The target is a thioredoxin family protein from Enterococcus: MKETSISVSEHQKKIPVNKKIAEAYKENTKNFIQINPENLKNIVKEKRNKDIFVYFGRLSCPYCRNFVSLLTKDKLSNFDIYYIDTEDTDENLQIKKERTEYEIDSVPSFIKITKNTFIKFNIEDGNFSNFFGI

The starting nanobody, numbered sequentially along its chain: QVQLQESGGGLVQAGGSLRLSCAASRSTISGYTMNWYRQPPGMQRELVATIYALGGIDYADSVKGRFTISRDRARNTVYLQMNSLKPEDTGVYYCNAVKQRTVNSPPENYWGQGTQVTVSS

Folding the sequences together gives this model.
Amino acid sequence: MKETSISVSEHQKKIPVNKKIAEAYKENTKNFIQINPENLKNIVKEKRNKDIFVYFGRLSCPYCRNFVSLLTKDKLSNFDIYYIDTEDTDENLQIKKERTEYEIDSVPSFIKITKNTFIKFNIEDGNFSNFFGI
Amino acid sequence: QVQLQESGGGLVQAGGSLRLSCAASRSTISGYTMNWYRQPPGMQRELVATIYALGGIDYADSVKGRFTISRDRARNTVYLQMNSLKPEDTGVYYCNAVKQRTVNSPPENYWGQGTQVTVSS
Repeated sequence: MKETSISVSEHQKKIPVNKKIAEAYKENTKNFIQINPENLKNIVKEKRNKDIFVYFGRLSCPYCRNFVSLLTKDKLSNFDIYYIDTEDTDENLQIKKERTEYEIDSVPSFIKITKNTFIKFNIEDGNFSNFFGI
Repeated sequence: QVQLQESGGGLVQAGGSLRLSCAASRSTISGYTMNWYRQPPGMQRELVATIYALGGIDYADSVKGRFTISRDRARNTVYLQMNSLKPEDTGVYYCNAVKQRTVNSPPENYWGQGTQVTVSS
């Protein structure tokens, strides 16, 4: 039986992760600036002329764990990466609304918010430099 | 894939008002930048108004203060309220939807069929 065919989003039952996996994820995301949807709205208003980079993901998602390890290896430490933890999406209406606004129907998602629009990182592309504009 | 249909054009005397509608189908216009263009008789199509994906708005100088663009997400429709119309506003008005989903993907770009606006002096 495959659990990956859930129709609306890639929501799966929360599965406990062992301590070493949790520590690796924490290490790979330690320099991200964790925020909530209210914080993101304020950041977008305050930095309207700057690109804003936002990661949506959760510890319990294996693809998310792999994604953040790849992002960290590229050593793009000069950029602020904001992080919205989606672990509790089903229990948090503000996270649901923010995901709808930016069309975050699955995780991991990595987006760039400009003054007028938002653009998703193409994970299959793997080219972070183009996305950051270097 | 978005399909766009304009309506609300017609004949109006100078100084009058019209409200154009652009109804979208087959896909939501959420996340698209929506434009109104016009093509005056014998001239090139020109940008009139923009409402961006995140809600910013721009107008051509020639219509600023007279035209108002708006979006109704529930009706999947974009409007152009045109007040204080002048004969030089005469032309075919087109609705346009643009979206770039990822950095390396080609932009999506959809056009309606147009609606005629004629402003008599």

All structures and changes in binding described here are computed predictions, not measurements.

The first mutant carries A53V in CDR2, and predicted affinity falls. The binder's Ala53 rests against the target's Thr117, whereas the valine version cannot be placed reliably on the target. A branched side chain may need more room than this spot offers. The starting design remains the incumbent, the best design so far and the base for the next mutant.

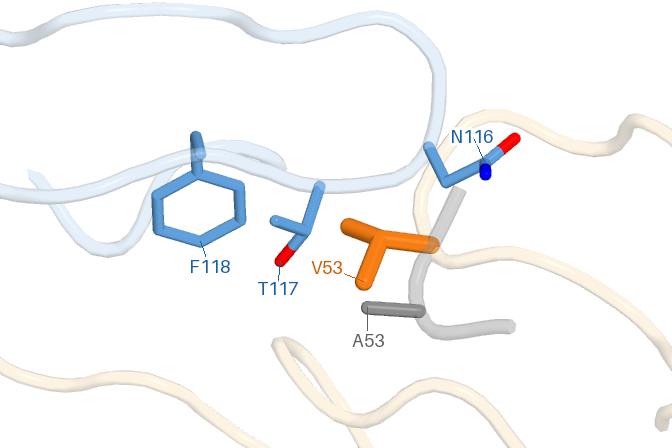
A53V, with the old side chain in gray, the new one in orange and the target's Asn116, Thr117 and Phe118 in blue. In every panel, a dashed line is a polar contact in that particular model; only those that persist from model to model count as bonds in the text.

Next door, L54I is predicted to be harmful. The binder's Leu54 lies against target Asn116, Thr117 and Phe118, and its backbone hydrogen-bonds to that of Asn116. Isoleucine yields no dependable complex and is not kept. Since the two side chains match in size and are both hydrophobic, shape is the likely issue: isoleucine branches closer to the backbone.

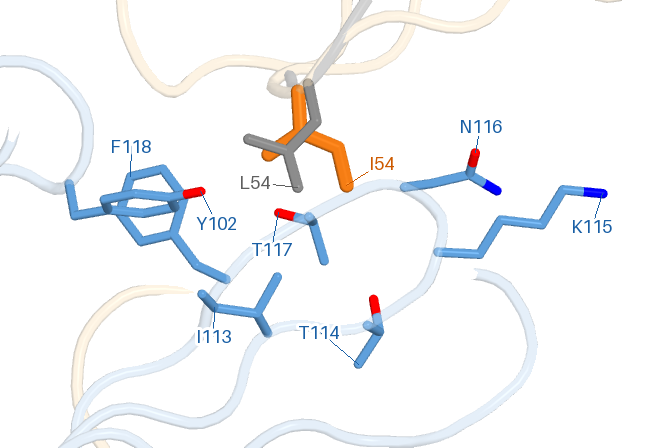
L54I overlaid on the incumbent's pose, near target Tyr102 and Ile113 through Phe118.

Combining S30A in CDR1 with Y52R and L54E in CDR2 reduces predicted binding. In the incumbent, Ser30 only grazes target Glu103, while Tyr52 and Leu54 both lean on target Asn116. The mutant has no well-defined position and is dropped. Putting charges in place of two packing side chains could be costly, though the three mutations cannot be judged separately.

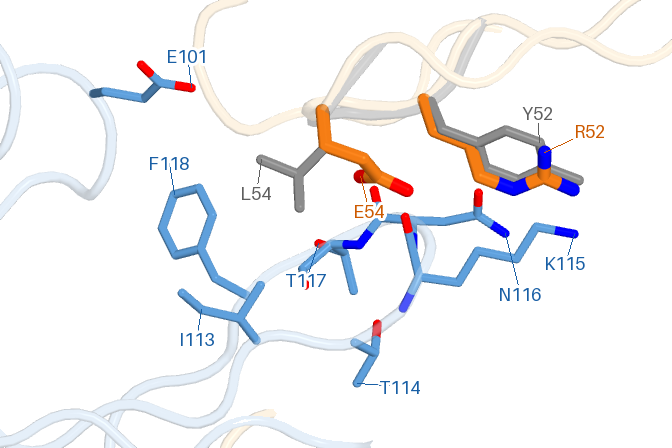
L54E and Y52R superimposed on the incumbent's pose, with target Glu101 and Ile113 through Phe118.

With K99N in CDR3, the modelled interaction gets weaker. The binder's Lys99 forms a salt bridge with target Glu103. Asparagine is shorter and neutral, so it cannot reproduce that pairing, which may be why the mutant finds no convincing fit. Lysine stays.

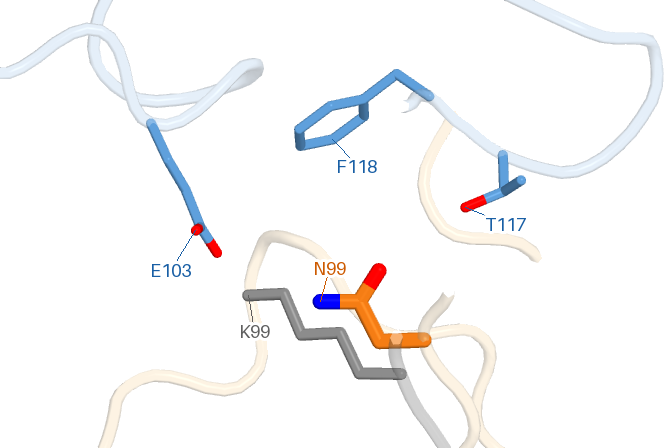
K99N beside the target's Glu103, Thr117 and Phe118.

With G56F in CDR2, predicted affinity rises. Gly56 has no consistent contact with the target, but phenylalanine reaches target Arg48 and Asn116. An aromatic ring offers a broad face to the flat ends of such side chains, a plausible source of the gain. Elsewhere, binder Leu54 now meets target Tyr102, binder Arg73 forms a salt bridge with target Glu101, and binder Asn104 hydrogen-bonds to target Asn130. This mutant becomes the incumbent.

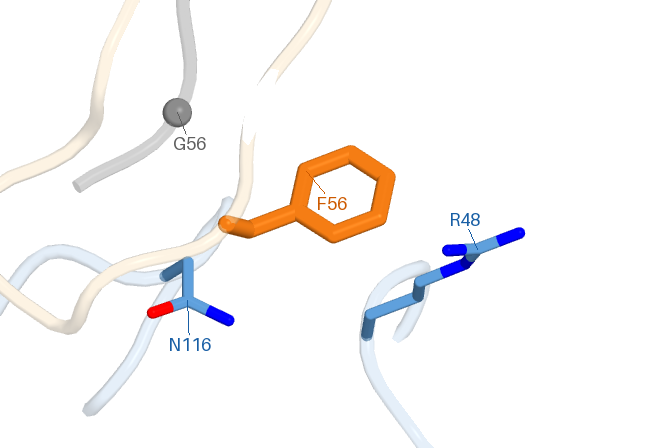
G56F with the target's Arg48 and Asn116.

Pairing G31R in CDR1 with N104G in CDR3 makes the nanobody much less likely to bind, by the model. Gly31 sits at the fringe of target Glu103 and Phe118, and Asn104 hydrogen-bonds to target Asp125 and Asn130. No credible complex emerges for the pair, which is set aside. Arginine may crowd CDR1 despite the nearby negative charge, or glycine may cost CDR3 its polar contacts and some rigidity.

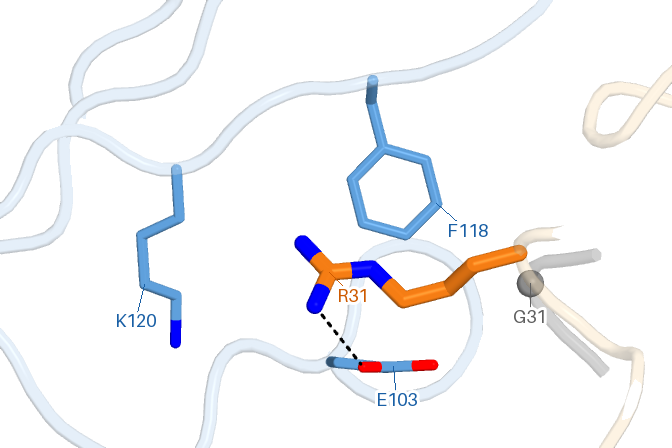
G31R near target Glu103, Phe118 and Lys120.

T102Y and N104D, both in CDR3, together improve predicted binding. The binder's Thr102 touches target Asn122, while its larger tyrosine replacement extends across Lys120, Phe121 and Asn122. Asp104 only brushes target Asp125 and Asn130, where asparagine made hydrogen bonds. Binder Phe56 also loses target Asn116, and the salt bridge from binder Arg73 disappears. The broader tyrosine packing plausibly outweighs these losses, although neither mutation is tested alone. Both join Phe56 in the new incumbent.

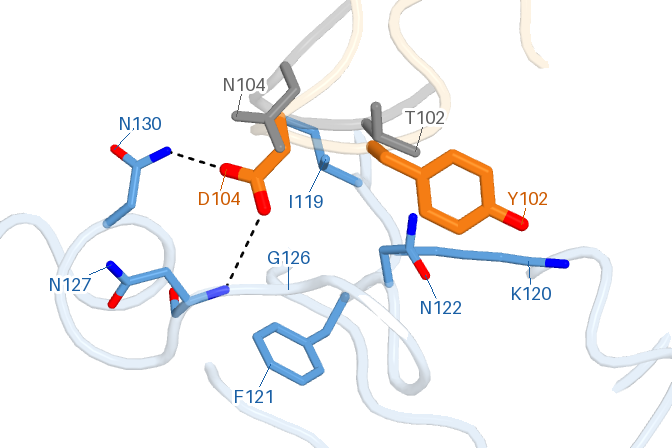
T102Y and N104D with target Ile119 through Asn122, Gly126, Asn127 and Asn130.

Predicted affinity falls sharply when A53S and L54Y are introduced in CDR2. The original alanine and leucine both sit against target Thr117, with Leu54 also holding the backbone of target Asn116. The mutant's placement is too uncertain to read contacts from, and it is discarded. Added polarity and bulk may both suit this stretch poorly, in keeping with its sensitivity to the earlier single mutations.

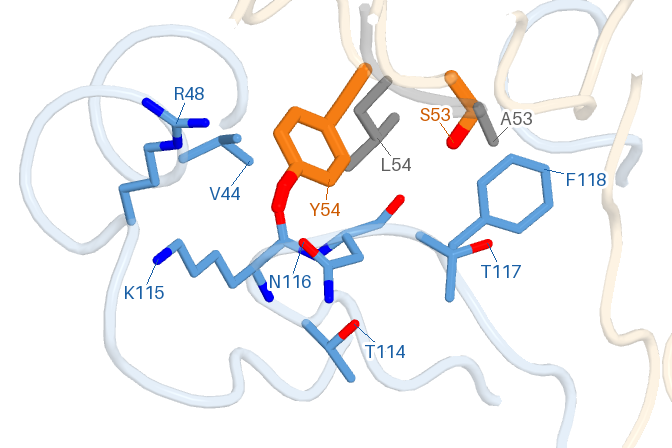
L54Y and A53S among target Val44, Arg48 and Thr114 through Phe118.

The combination of G31A, Y52R and F56R is predicted to be very harmful. The incumbent's Gly31 skims the target, Tyr52 contacts target Asn116, and Phe56 lies against target Arg48. An arginine at binder position 56 would bring like charges together, but with no trustworthy arrangement for the mutant, repulsion is only one possible cause. The incumbent stands.

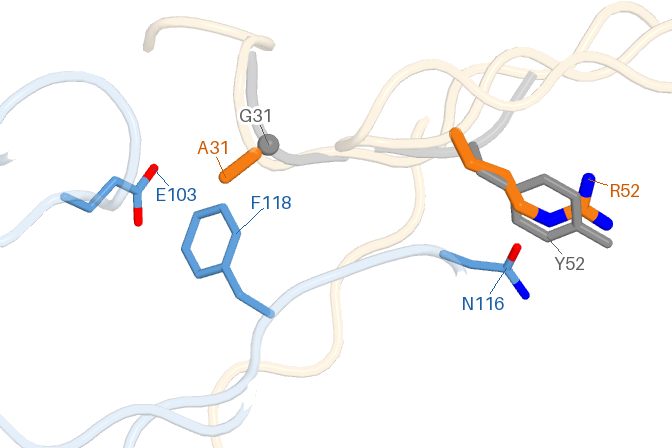
G31A and Y52R alongside target Glu103, Asn116 and Phe118.

With Y52E and A53L, the modelled interaction becomes far weaker. Tyr52 and Ala53 cover the neighboring target residues Asn116 and Thr117, and their replacements give no settled binding mode. Leucine may overfill the space at position 53, as suspected for valine, though the new charge beside it could also contribute. Neither is retained.

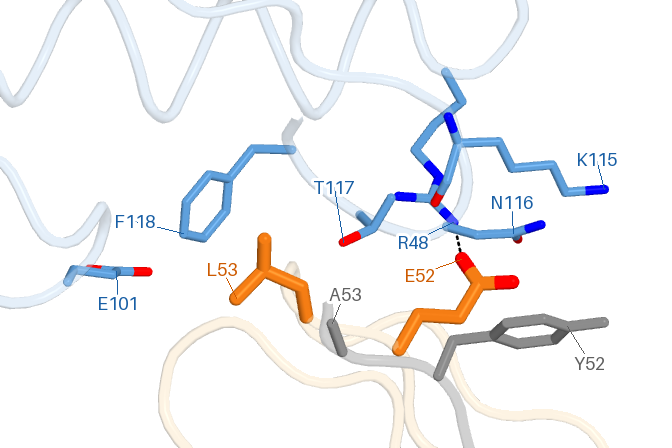
A53L and Y52E with target Arg48, Glu101 and Lys115 through Phe118.

A mutant bearing Y52G, F56G and V103D shows greatly reduced predicted binding. It removes the CDR2 rings that meet target Asn116 and Arg48, and puts a charge where CDR3's Val103 nestles against target Asn130 and Phe131. The model cannot position it with confidence. Losing packing in both loops is a reasonable explanation, but no single mutation can be blamed, and the incumbent is unchanged.

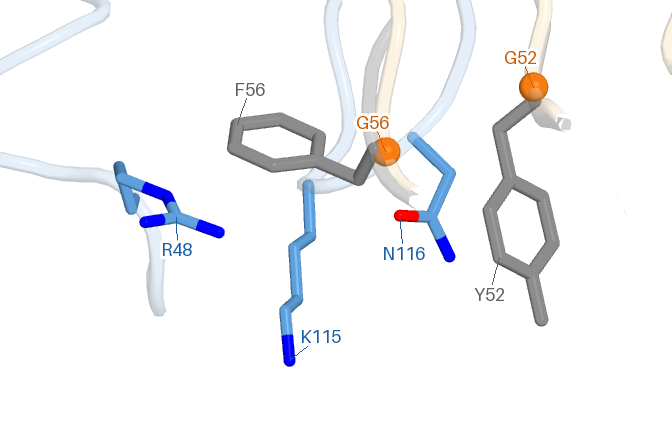
F56G and Y52G mapped onto the incumbent's pose, near target Arg48, Lys115 and Asn116.

On its own, A53Y lowers predicted affinity steeply. Where alanine simply touches target Thr117, tyrosine contacts Asn116, Thr117 and Phe118 and hydrogen-bonds to the backbones of Thr114 and Thr117. The nanobody shifts, bringing its Thr33, Tyr52 and Leu54 to target Asn116, Lys115 and Val44, respectively. Meanwhile Leu54 loses its backbone bond to target Asn116 and its packing on Asn116 and Thr117. The ring appears to gain its contacts by displacing the loop from a better fit, so alanine stays.

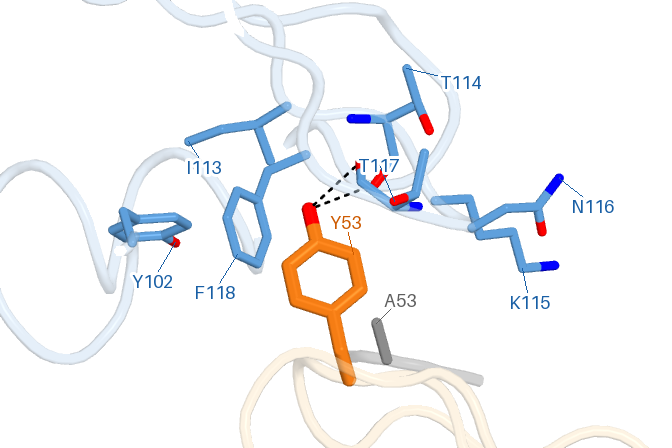
A53Y amid target Tyr102 and Ile113 through Phe118.

R101Y, V103F and D104Y in CDR3 leave the design far less likely to bind, by the model. In the incumbent, Arg101 pairs backbone to backbone with target Lys120, Val103 contacts target Asn130 and Phe131, and Asp104 is peripheral. Three added rings may be too bulky for the loop to lie along this surface, but there is no reliable structure to confirm it. None is carried forward.

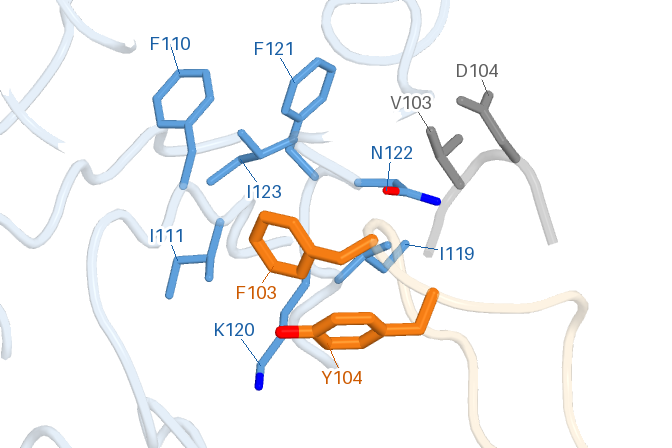
V103F and D104Y overlaid on the incumbent's pose, with target Phe110, Ile111 and Ile119 through Ile123.

Introducing G31L and F56L weakens the modelled interaction. Leu31 presses against target Glu103 and Phe118, which glycine hardly reaches, while Leu56 contacts target Lys115 instead of Phe56's partner, Arg48. The cost may come from losing the ring against arginine or from placing a nonpolar group beside a carboxylate. The incumbent keeps Gly31 and Phe56.

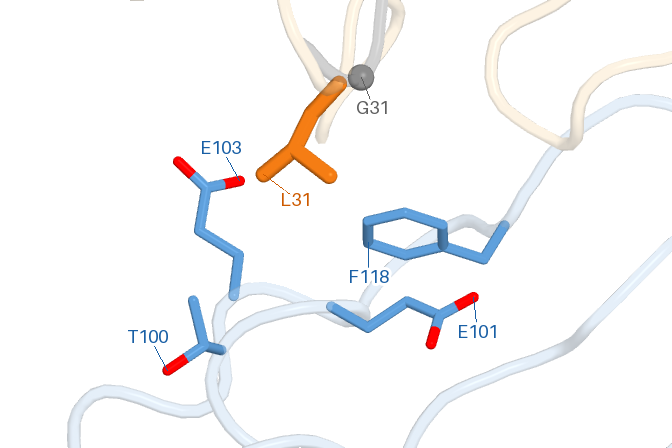
G31L near target Thr100, Glu101, Glu103 and Phe118.

Together, F56G, V103N and D104G are predicted to be strongly harmful. They strip away the ring facing target Arg48, put a polar amide by target Phe131, and remove a side chain at the edge of target Asp125 and Asn130. The mutant has no clear docking position and is rejected. Reversing the helpful G56F probably contributes, while the share of the CDR3 mutations is unknown.

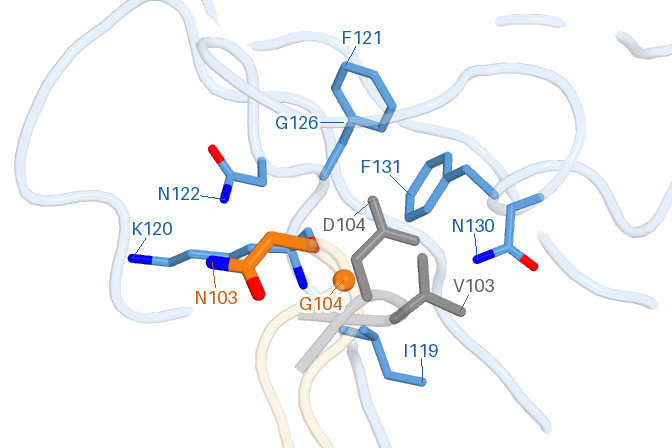
V103N and D104G placed on the incumbent's pose, with target Ile119 through Asn122, Gly126, Asn130 and Phe131.

The single mutation R101S greatly reduces predicted binding. The binder's Arg101 makes a backbone hydrogen bond with target Lys120, whereas serine has no lasting contact and the nanobody sits differently. Serine has the same backbone groups, so the contacts alone do not explain the loss. The arginine side chain, which is kept, may help shape CDR3.

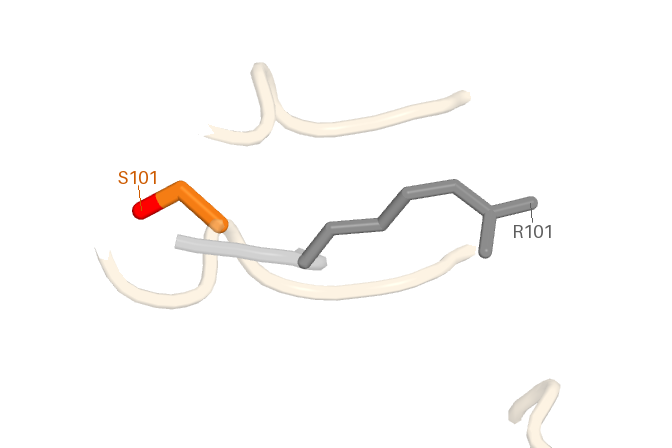
R101S, with the earlier binder superimposed on the new pose and no target residue near enough to draw.

For Y52T with K99A, predicted affinity drops a long way. Thr52 preserves tyrosine's contact with target Asn116, but Ala99 gives up the salt bridge to target Glu103. The backbone bond to Asn116 passes from binder Leu54 to Ala53, while Leu54 gains target Ile113 and Phe56 gains target Val44. Given K99N, the missing salt bridge is the leading suspect, though it is not isolated here. The incumbent holds.

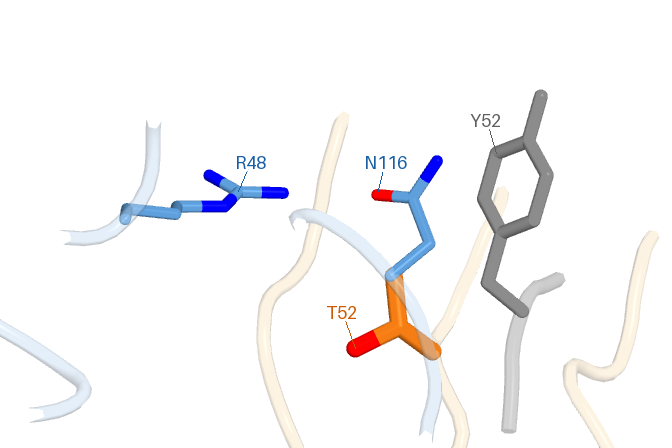
Y52T beside target Arg48 and Asn116.

With T33V, Y52G and V103S, one in each CDR, the modelled interaction gets stronger. Val33 packs against target Asn116, where threonine had no stable contact, and Gly52 largely vacates tyrosine's place on that residue. Ser103 retains valine's contact with target Phe131, no longer packs against Asn130, and adds a backbone hydrogen bond to target Lys120. In CDR2, Ala53 takes over the backbone bond to Asn116 and reaches target Phe118, while Leu54 leaves target Asn116 and Thr117 and gains Glu101. Valine may compensate for the missing ring while CDR3 pairs more closely with the target, but the credit belongs to the set. All three are kept.

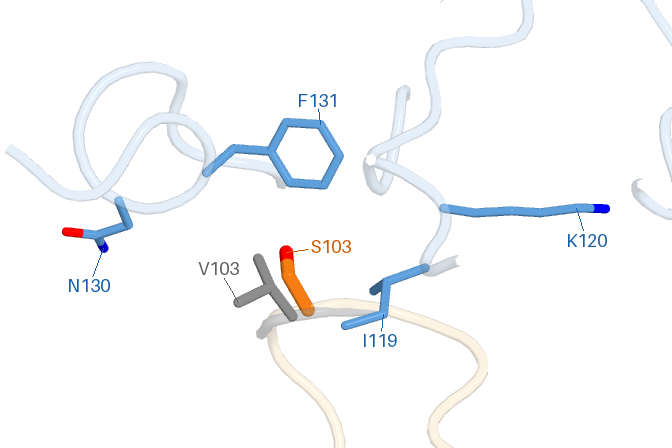
V103S with target Ile119, Lys120, Asn130 and Phe131.

This mutant is the best design overall, carrying T33V, Y52G, G56F, T102Y, V103S and N104D. Its predicted binding is much improved over the start, with moderate confidence in the modelled interface.

Its sequence: QVQLQESGGGLVQAGGSLRLSCAASRSTISGYVMNWYRQPPGMQRELVATIGALGFIDYADSVKGRFTISRDRARNTVYLQMNSLKPEDTGVYYCNAVKQRYSDSPPENYWGQGTQVTVSS

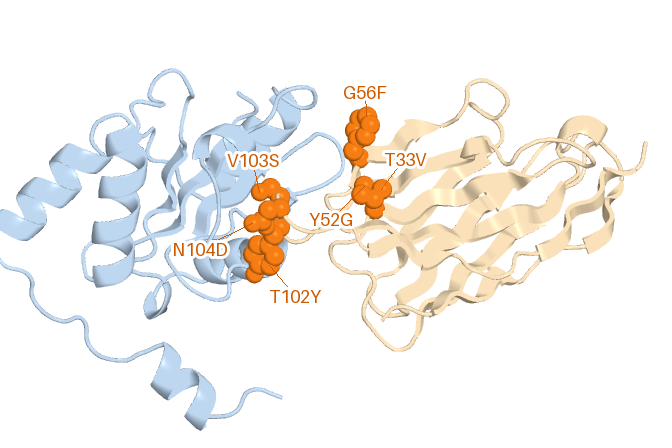
The whole final complex, with the target in pale blue, the binder in pale orange and side chains that differ from the start as orange spheres.

The predictions favor a binder that follows the target from Asn116 to Asn122, making backbone hydrogen bonds from its Ala53 to target Asn116 and from its Arg101 and Ser103 to target Lys120. In CDR2 they prefer a small alanine at 53 against target Thr117 and Phe118, leucine at 54 against target Glu101, Tyr102 and Phe118, and an aromatic ring at 56 against target Arg48 and Lys115. That ring is the only gain traced to a single mutation. In CDR3 they favor a positive lysine at 99 for target Glu103, arginine at 101, and tyrosine at 102 across target Lys120 to Asn122, accompanied by Asp104, which ends up hydrogen-bonded to Asn122. Compact valine or serine fits binder position 103 beside target Phe131. Binder Tyr52 is dispensable, at least alongside Val33 and Ser103.

The model disfavors enlarging binder Ala53, swapping Leu54 even for its isomer, and shortening Lys99 or Arg101 to neutral residues. Side chains at binder position 31, charges at 52, 54, 56 or 103, and further rings in CDR3 also warrant caution, though they appear only in combinations. Extra contacts do not by themselves raise predicted affinity, especially when they come at the expense of the CDR2 backbone pairing or the salt bridge to target Glu103.